# Editing a nanobody against an HD/PDEase domain protein

The surface this nanobody covers is made of helices and neighbouring loops, with a mix of aromatic, aliphatic and charged side chains. It belongs to an HD/PDEase domain-containing protein from a Gracilibacteria bacterium.

Target sequence: MTPIVKKAQEYALGIIQENCSHYPFHNVQHTTNVFHRTQKLAHEENLSPEDTEDLQIAALFHDTGFAKQYPKNEYIGARIAKNWLKKQNYPEDRIEKIENMIMATVLFATPNNLLEEIIQDADLDNLGRHDNFQSSKNLLKELRTIAKIDISDKKFFTFVYELLSVYQFHTFSGIKERRAKKLAYLEQITDYLISHDYEVPEIREEMQLRTIV

Starting nanobody: QVQLQESGGGLVQAGDSLRLSCAASGRINRFRAIGWFRQAPGKEREFVAGIGWFPGDTHYADFVKGRFTISRDNVKNTVYLQMNSLKPEDTAVYYCAATSWPFEIDKPEVYDYWGQGTQVTVSS

Here is the predicted structure of the unmutated complex.
């Protein structure tokens, strides 16, 4: 871990700890998990040291916008990262790459390159882990208690079904390590919707979030 | 990356009908909702109607209920706002907007992309 990444970690996690430590989902542990997952994926994808550094910084800052607002927090997080990196005299072209990686974590964004694919896989890693249903429940609790959204179980788990149906892991390690559990989770959510007499949405081909062939 | 273009505005008389169009281009398969907003001179932008990605997911502001209908043509990637029984109070610039956020689609702050707007003027 380079000196600038250590400084970024202290700064960005400090913002999240001060403002978001009580969030059930978007807390310090989430950012730490995304940061560690990006390190592993960067290694497995043979990223350069420069790209690895930029990716690590993007991962650390990607949720800092929650300190200011809930909807469109990614725009705020990108701005926080940009302002901080300018004070570090970081190269402008690399600041732009980091902003773009943070913006790639916007829900349903299409990634434009490998770095954006990696941060998406890292950010959505929870969908392919053993505790995926609990993670989804934590997000529902956060939407209700932090964002103050009046959302039903039906609407929320329909949203989870949609995300699971359209998101495909991009990286080799994401596919190898997470896809099977994500597909099992999709089946579990489908069964959940059916068992509660909720409608199971029809997903059309144009709604798929996939790499262009 | 995403472009929204409104059309169909104009000058009409009270009681008339008008159909607005919002044509979307670019990476449009990411949108969970498209909304129509309006802004009269000296007023804040306000929600008119919204349509989600899934069938039957339509929402209307109370002031337009029963007069306006929102619909989608998935082949043309266009969302329509059919406005019937127009009143002088409906005079405003109408904007379409798009978001990947499926919640609170009546709030302008959740929208990522905005069109330039189309003028609707209703004379008495």
């Amino acid at each position: 871990m380079t000196p600038i990444v250590k400084k970024a970690q202290e700064y960005a996690l400090g913002i999240i700890q001060e403002n978001c430590s009580h969030y059930p989902f978007h807390n310090v542990q989430h950012t730490t998990n995304v940061f560690h997952r990006t390190q592993k994926l960067a290694h497995e994808e043979n990223l350069s040291p420069e790209d690895t550094e930029d990716l690590q910084i993007a991962a650390l800052f990607h949720d800092t916008g929650f300190a200011k607002q809930y909807p469109k927090n990614e725009y705020i997080g990108a701005r926080i990262a940009k302002n901080w990196l300018k004070k570090q005299n970081y190269p402008e072209d690399r600041i732009e790459k980091i902003e773009n990686m943070i913006m790639a974590t916007v829900l349903f964004a299409t990634p434009n390159n490998l770095l954006e694919e990696i941060i998406q896989d890292a950010d959505l890693d929870n969908l392919g882990r053993h505790d995926n249903f609990q993670s989804s429940k934590n997000l529902l609790k956060e939407l209700r208690t932090i964002a103050k959204i009046d959302i039903s179980d039906k609407k929320f788990f329909t949203f989870v079904y949609e995300l699971l149906s359209v998101y495909q892991f991009h990286t080799f390690s994401g596919i190898k390590e997470r896809r099977a559990k994500k597909l099992a989770y999709l089946e579990q959510i489908t069964d959940y919707l059916i068992s509660h007499d909720y409608e199971v949405p029809e997903i059309r081909e144009e709604m798929q979030l996939r790499t262009i062939v | 990356q995403v472009q929204l273009q409104e059309s169909g505005g104009g000058l009409v008389q009270a009681g008339d009908s008008l159909r607005l169009s919002c044509a979307a281009s670019g990476r449009i398969n990411r949108f969970r909702a498209i909304g129509w907003f309006r802004q009269a001179p000296g007023k804040e932008r306000e929600f008119v109607a919204g349509i989600g990605w899934f069938p039957g997911d339509t929402h209307y502001a109370d002031f337009v209920k029963g007069r306006f209908t929102i619909s989608r043509d998935n082949v043309k990637n266009t969302v329509y706002l059919q406005m019937n029984s127009l009143k002088p109070e409906d005079t405003a610039v109408y904007y379409c907007a798009a978001t990947s956020w499926p919640f609170e689609i009546d709030k302008p702050e959740v929208y990522d992309y905005w069109g330039q707007g189309t003028q609707v003027t209703v004379s008495s």

All structures and effects on binding here are computed, and none is measured. Positions are numbered sequentially along each chain, without an antibody numbering scheme. Each step edits the parent sequence, meaning the best design so far, and is compared with it.

## Step 1: position 27

Q: What is the effect of R to G at position 27, in CDR1?

A: The edit is predicted to be neutral, and the parent sequence stays. Binder R27 hydrogen-bonds to target N112 and the backbone of T110, whereas glycine makes no lasting contact. Meanwhile, binder R32 gains a salt bridge with target E162, which may offset the loss.

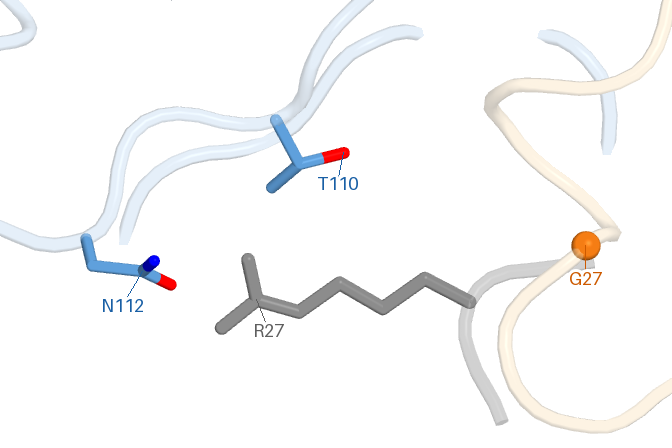
R to G at position 27 beside target T110 and N112, with the old side chain gray, the new one orange and target residues blue. These views use one predicted model apiece and draw its polar contacts as dashes; the discussion ignores those that don't recur across predictions.

## Step 2: positions 53 and 103

Q: What follows from W to Y at position 53 in CDR2, together with F to V at position 103 in CDR3?

A: Predicted binding is far weaker, so both edits are dropped. In the parent sequence, W53 rests on target M207 and hydrogen-bonds through its backbone to R204. Binder F103 sits among target L143, I149, I151, K155 and F159. The variant cannot be placed reliably. Smaller side chains may leave these surfaces underfilled, but the two effects cannot be separated.

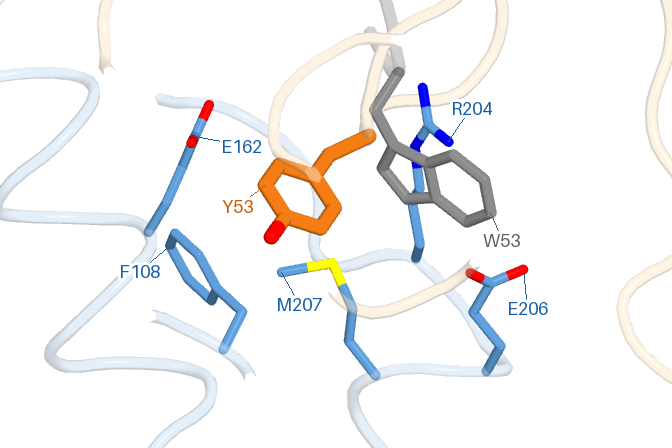
W to Y at position 53, with target F108, E162, R204, E206 and M207.

## Step 3: positions 102 and 112

Q: How does the design fare with P to K at position 102 and D to E at position 112, both in CDR3?

A: The pair is predicted to be strongly deleterious and is discarded. Binder P102 lies against target F159, and binder D112 against target Y75. The variant has no dependable binding mode. A lysine may be unwelcome beside F159, or the longer acid may fit poorly at Y75, and either edit could be responsible.

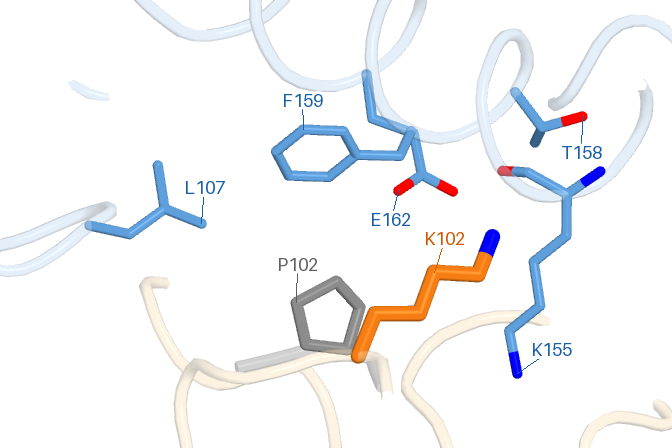
P to K at position 102, with the variant laid onto the earlier design's pose near target L107, K155, T158, F159 and E162.

## Step 4: position 110

Q: What does V to K at position 110, in CDR3, do?

A: Predicted affinity is much lower, and valine stays. Binder V110 makes a nonpolar contact with target P71, while the lysine variant finds no convincing placement. A plausible reason is that a long, charged side chain suits the proline ring poorly, especially next to the target's own positive K72.

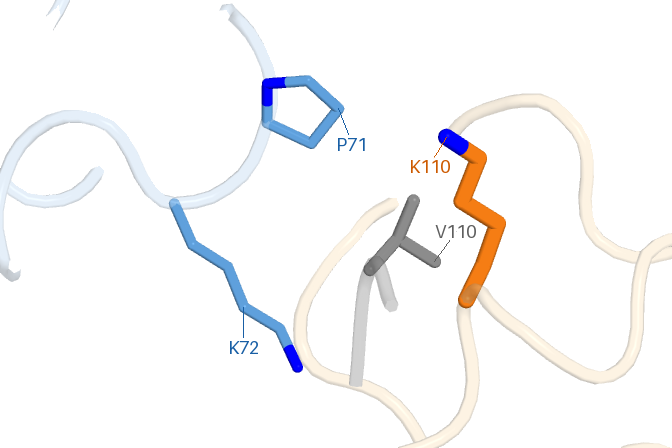
V to K at position 110, with target P71 and K72.

## Step 5: position 103

Q: What happens with F to Y at position 103 in CDR3, on its own?

A: This edit is predicted to be highly deleterious and is not kept. Binder F103 occupies the largely hydrophobic pocket of target L143, I149, I151, K155 and F159. With tyrosine, the modelled complex becomes unreliable. The added hydroxyl probably lacks room or a hydrogen-bond partner. Together with step 2, this suggests a pocket sensitive to both shape and polarity.

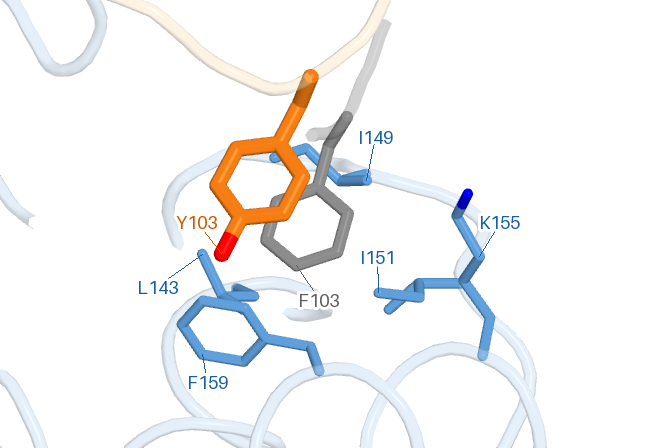
F to Y at position 103, with target L143, I149, I151, K155 and F159.

## Step 6: position 55

Q: How does P to I at position 55, in CDR2, affect the design?

A: Predicted binding is stronger, and the variant becomes the parent sequence. Proline only grazes target R204, whereas isoleucine settles against target P201 and I203, nonpolar partners that likely suit its branched side chain.

Other contacts rearrange. Binder R32 gains packing and a salt bridge with target E162, and binder W53 trades packing on target M207 for R204. Binder R30 leaves target F108, and binder F54 leaves target P201.

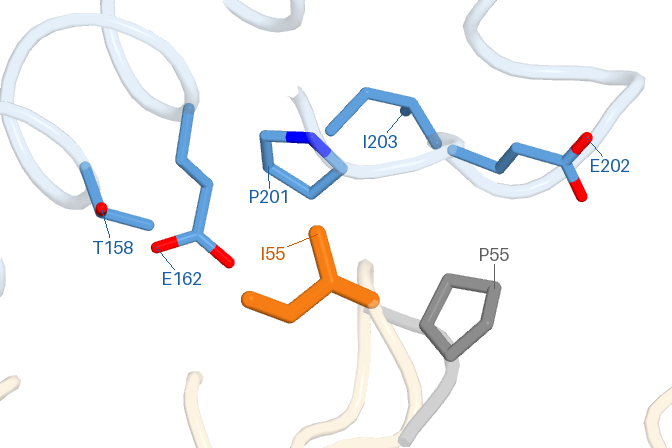
P to I at position 55, with the old binder laid onto the new pose near target T158, E162, P201, E202 and I203.

## Step 7: position 29

Q: What comes of N to G at position 29, in CDR1?

A: Predicted affinity is about the same, so the parent sequence is unchanged. Asparagine only brushes target F108, T110 and M207. Glycine forms a backbone-to-backbone hydrogen bond with target A109, but binder framework residue N77 loses one to target R204. The two changes may cancel.

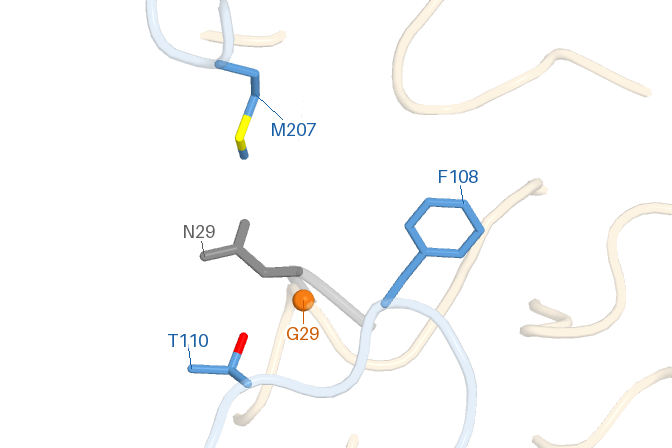
N to G at position 29, with target F108, T110 and M207.

## Step 8: position 52

Q: What is the result of G to R at position 52, in CDR2?

A: Predicted binding is much weaker, and glycine is retained. It has no stable target contact, whereas arginine brings a positive charge close to target K155. Binder R32 loses its packing and salt bridge with target E162, and binder W53 loses its backbone bond to target R204. Repulsion and added bulk probably disturb these neighbours.

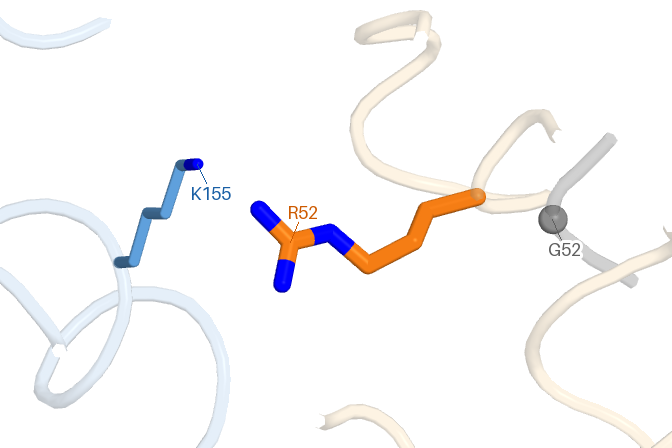
G to R at position 52, with target K155.

## Step 9: position 56

Q: How does G to R at position 56, in CDR2, turn out?

A: It is predicted to be beneficial and enters the parent sequence. Glycine makes no persistent target contact, and arginine only skims target E202. Binder framework residue R72 also stops packing against target R204. Attraction to E202 or separation of two positive charges might help, but the contacts do not clearly explain the gain.

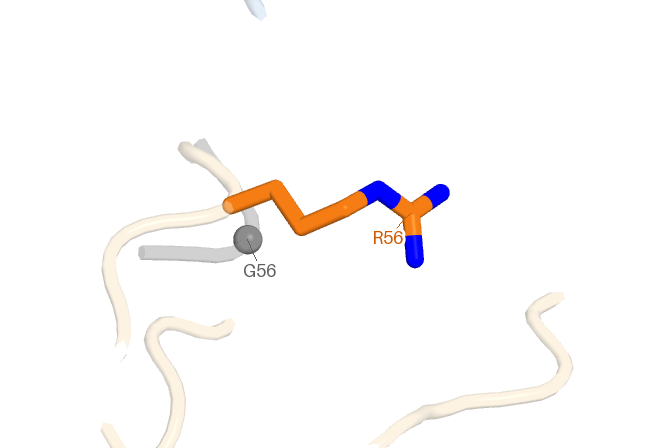
G to R at position 56, with no target residue close enough to be drawn.

## Step 10: position 53

Q: What does W to R at position 53, in CDR2, bring?

A: Predicted affinity is far lower, so tryptophan stays. Binder W53 packs against target R204. Arginine keeps the backbone hydrogen bond to R204 but lies on target F108 and M207, near positive R210.

The nanobody shifts. Its F54 exchanges target F108 and V166 for P201 and E202, its N29 gains target M207, and its R32 loses packing on target E162. A broad, uncharged ring seems to suit this arginine-rich site better than another positive charge.

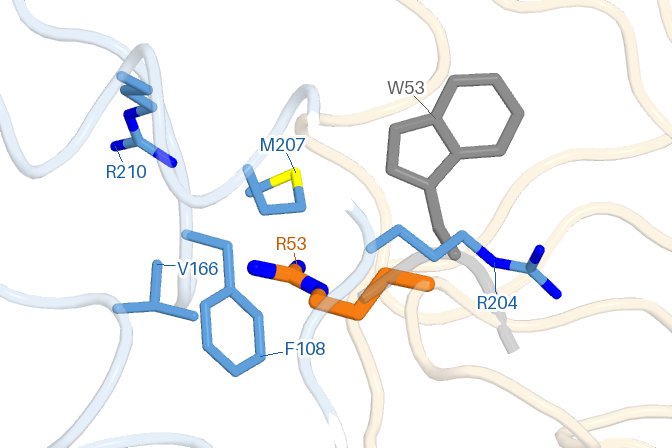
W to R at position 53, with target F108, V166, R204, M207 and R210.

## Step 11: positions 100 and 113

Q: What about S to T at position 100 with Y to Q at position 113, both in CDR3?

A: The combination is predicted to be deleterious and is set aside. Binder S100 lightly touches target V106, L107 and F108. Threonine packs against V106, but binder P102 loses contact with target L107. At position 113, glutamine gives up tyrosine's faint contact with target Y75. The extra methyl may nudge the loop, or the tyrosine may support it, but neither edit is tested alone.

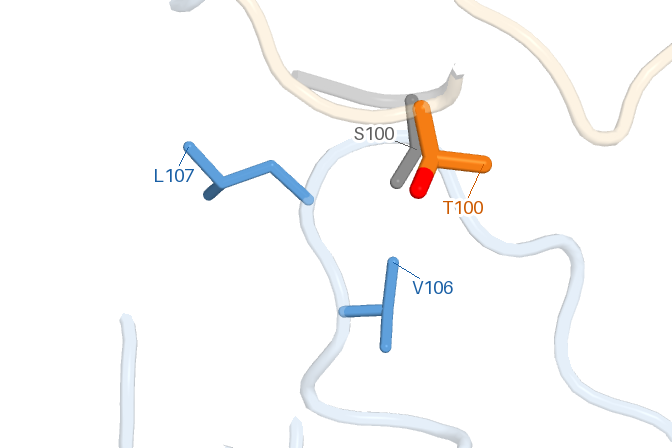
S to T at position 100, with target V106 and L107.

## Step 12: positions 30 and 112

Q: What is the outcome of R to G at position 30 in CDR1, with D to Y at position 112 in CDR3?

A: Predicted affinity is higher, and both edits join the parent sequence. Position 30 has only glancing contacts around target F108 to T110, before and after. Binder D112 hydrogen-bonds to target Y75. Tyrosine instead packs against target K72, Y75 and V106, and hydrogen-bonds to E74 and the K72 backbone. Its ring and hydroxyl appear well matched to this mixed surface, though the credit belongs to the pair of edits.

Elsewhere, binder R27 gains packing on target N112, binder F103 gains target K155 and F156 while losing I149, and binder P102 leaves target L107.

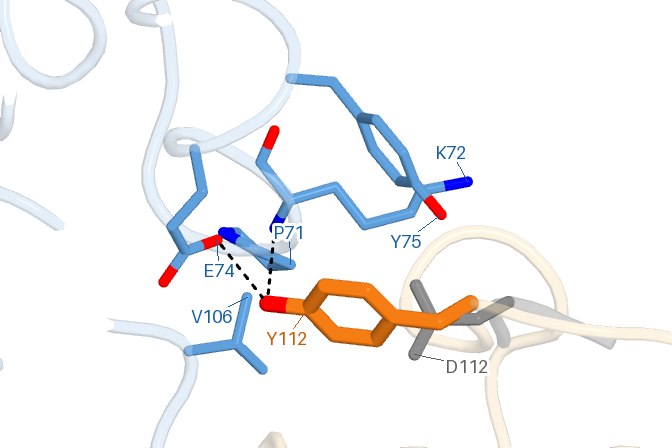
D to Y at position 112, with target P71, K72, E74, Y75 and V106.

## Step 13: position 55

Q: What happens with I to K at position 55, in CDR2?

A: Predicted binding is weaker, and isoleucine remains. Lysine exchanges packing against target E162, P201 and I203 for a salt bridge with target E199. Binder F54 also loses target F108 and a backbone bond to R204, while binder F103 loses target F156. As in step 6, nonpolar packing appears to be what this position needs.

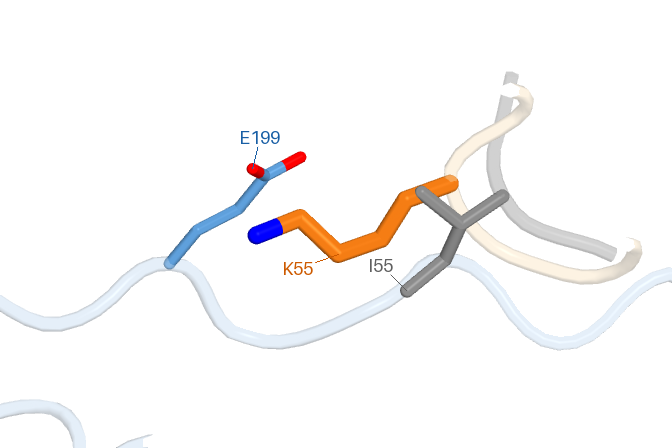
I to K at position 55, with the old binder laid onto the new pose near target E199.

## Step 14: position 102

Q: What is the effect of P to G at position 102, in CDR3?

A: The edit is predicted to be neutral and is not adopted. Proline rests on target F159, whereas glycine only grazes target K155, and binder F103 loses packing on target K155 and F156. New contacts from binder R32 to target F159 and binder R27 to target T110 may compensate. Loss of proline alone is therefore an unlikely explanation for step 3.

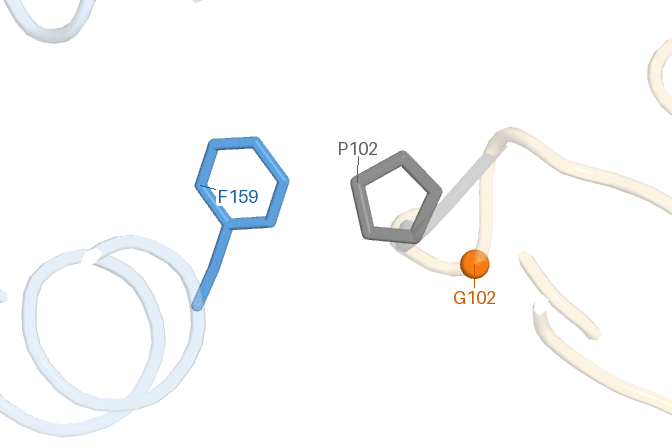
P to G at position 102, with target F159.

## Step 15: position 28

Q: How does the design respond to I to L at position 28, in CDR1?

A: Predicted binding is essentially unchanged, and the parent sequence stands. Neither residue holds a contact with the target, so exchanging these similar side chains probably leaves the interface undisturbed.

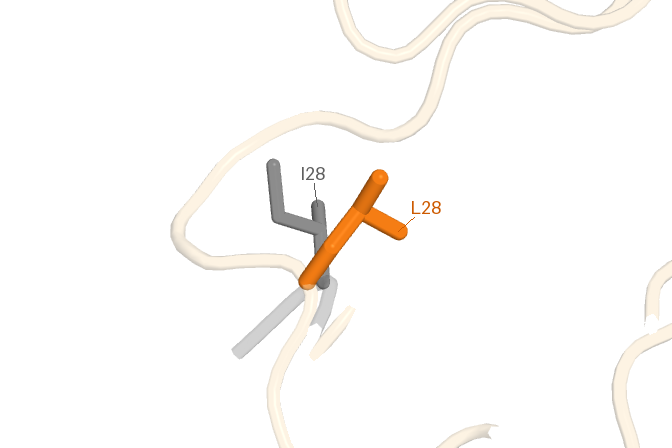
I to L at position 28, with no target residue close enough to be drawn.

## The resulting design

The best design comes from step 12. It carries R to G at position 30, P to I at position 55, G to R at position 56 and D to Y at position 112. Its predicted binding is far stronger than that of the starting nanobody, and its interface is modelled with confidence.

Final sequence: QVQLQESGGGLVQAGDSLRLSCAASGRINGFRAIGWFRQAPGKEREFVAGIGWFIRDTHYADFVKGRFTISRDNVKNTVYLQMNSLKPEDTAVYYCAATSWPFEIDKPEVYYYWGQGTQVTVSS

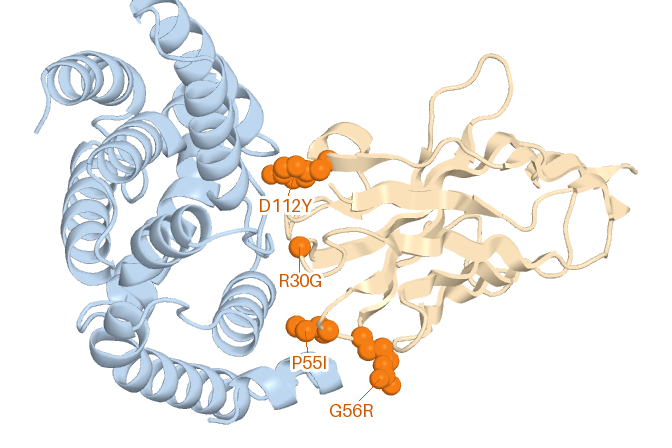
The whole final complex, with the target pale blue, the binder pale orange and side chains that differ from the start as orange spheres.

## What this target wants from a binder

In CDR3, the predictions favor phenylalanine at position 103, in the pocket of target L143, I151, K155, F156 and F159. Beside it, the unedited W101 covers target Y70, P71, L143 and I149. They also favor a compact nonpolar residue at 110 against target P71, and tyrosine at 112 among target K72, E74, Y75 and V106, tested only alongside glycine at 30.

In CDR2, they favor tryptophan at 53 against target R204 and a branched hydrophobic residue at 55 against target P201 and I203. Between these, the unedited F54 contacts target F108, E162, V166 and M207. Glycine is preferred to arginine at 52, and the reverse holds at 56. In CDR1, R32 pairs with target E162, while positions 27, 28 and 29 tolerate the edits tried, as does 102 in CDR3 with glycine.

The predictions argue against a hydroxyl on the ring at 103 and against positive side chains at 52, 53, 55 and 110, where they approach like charges or displace nonpolar packing.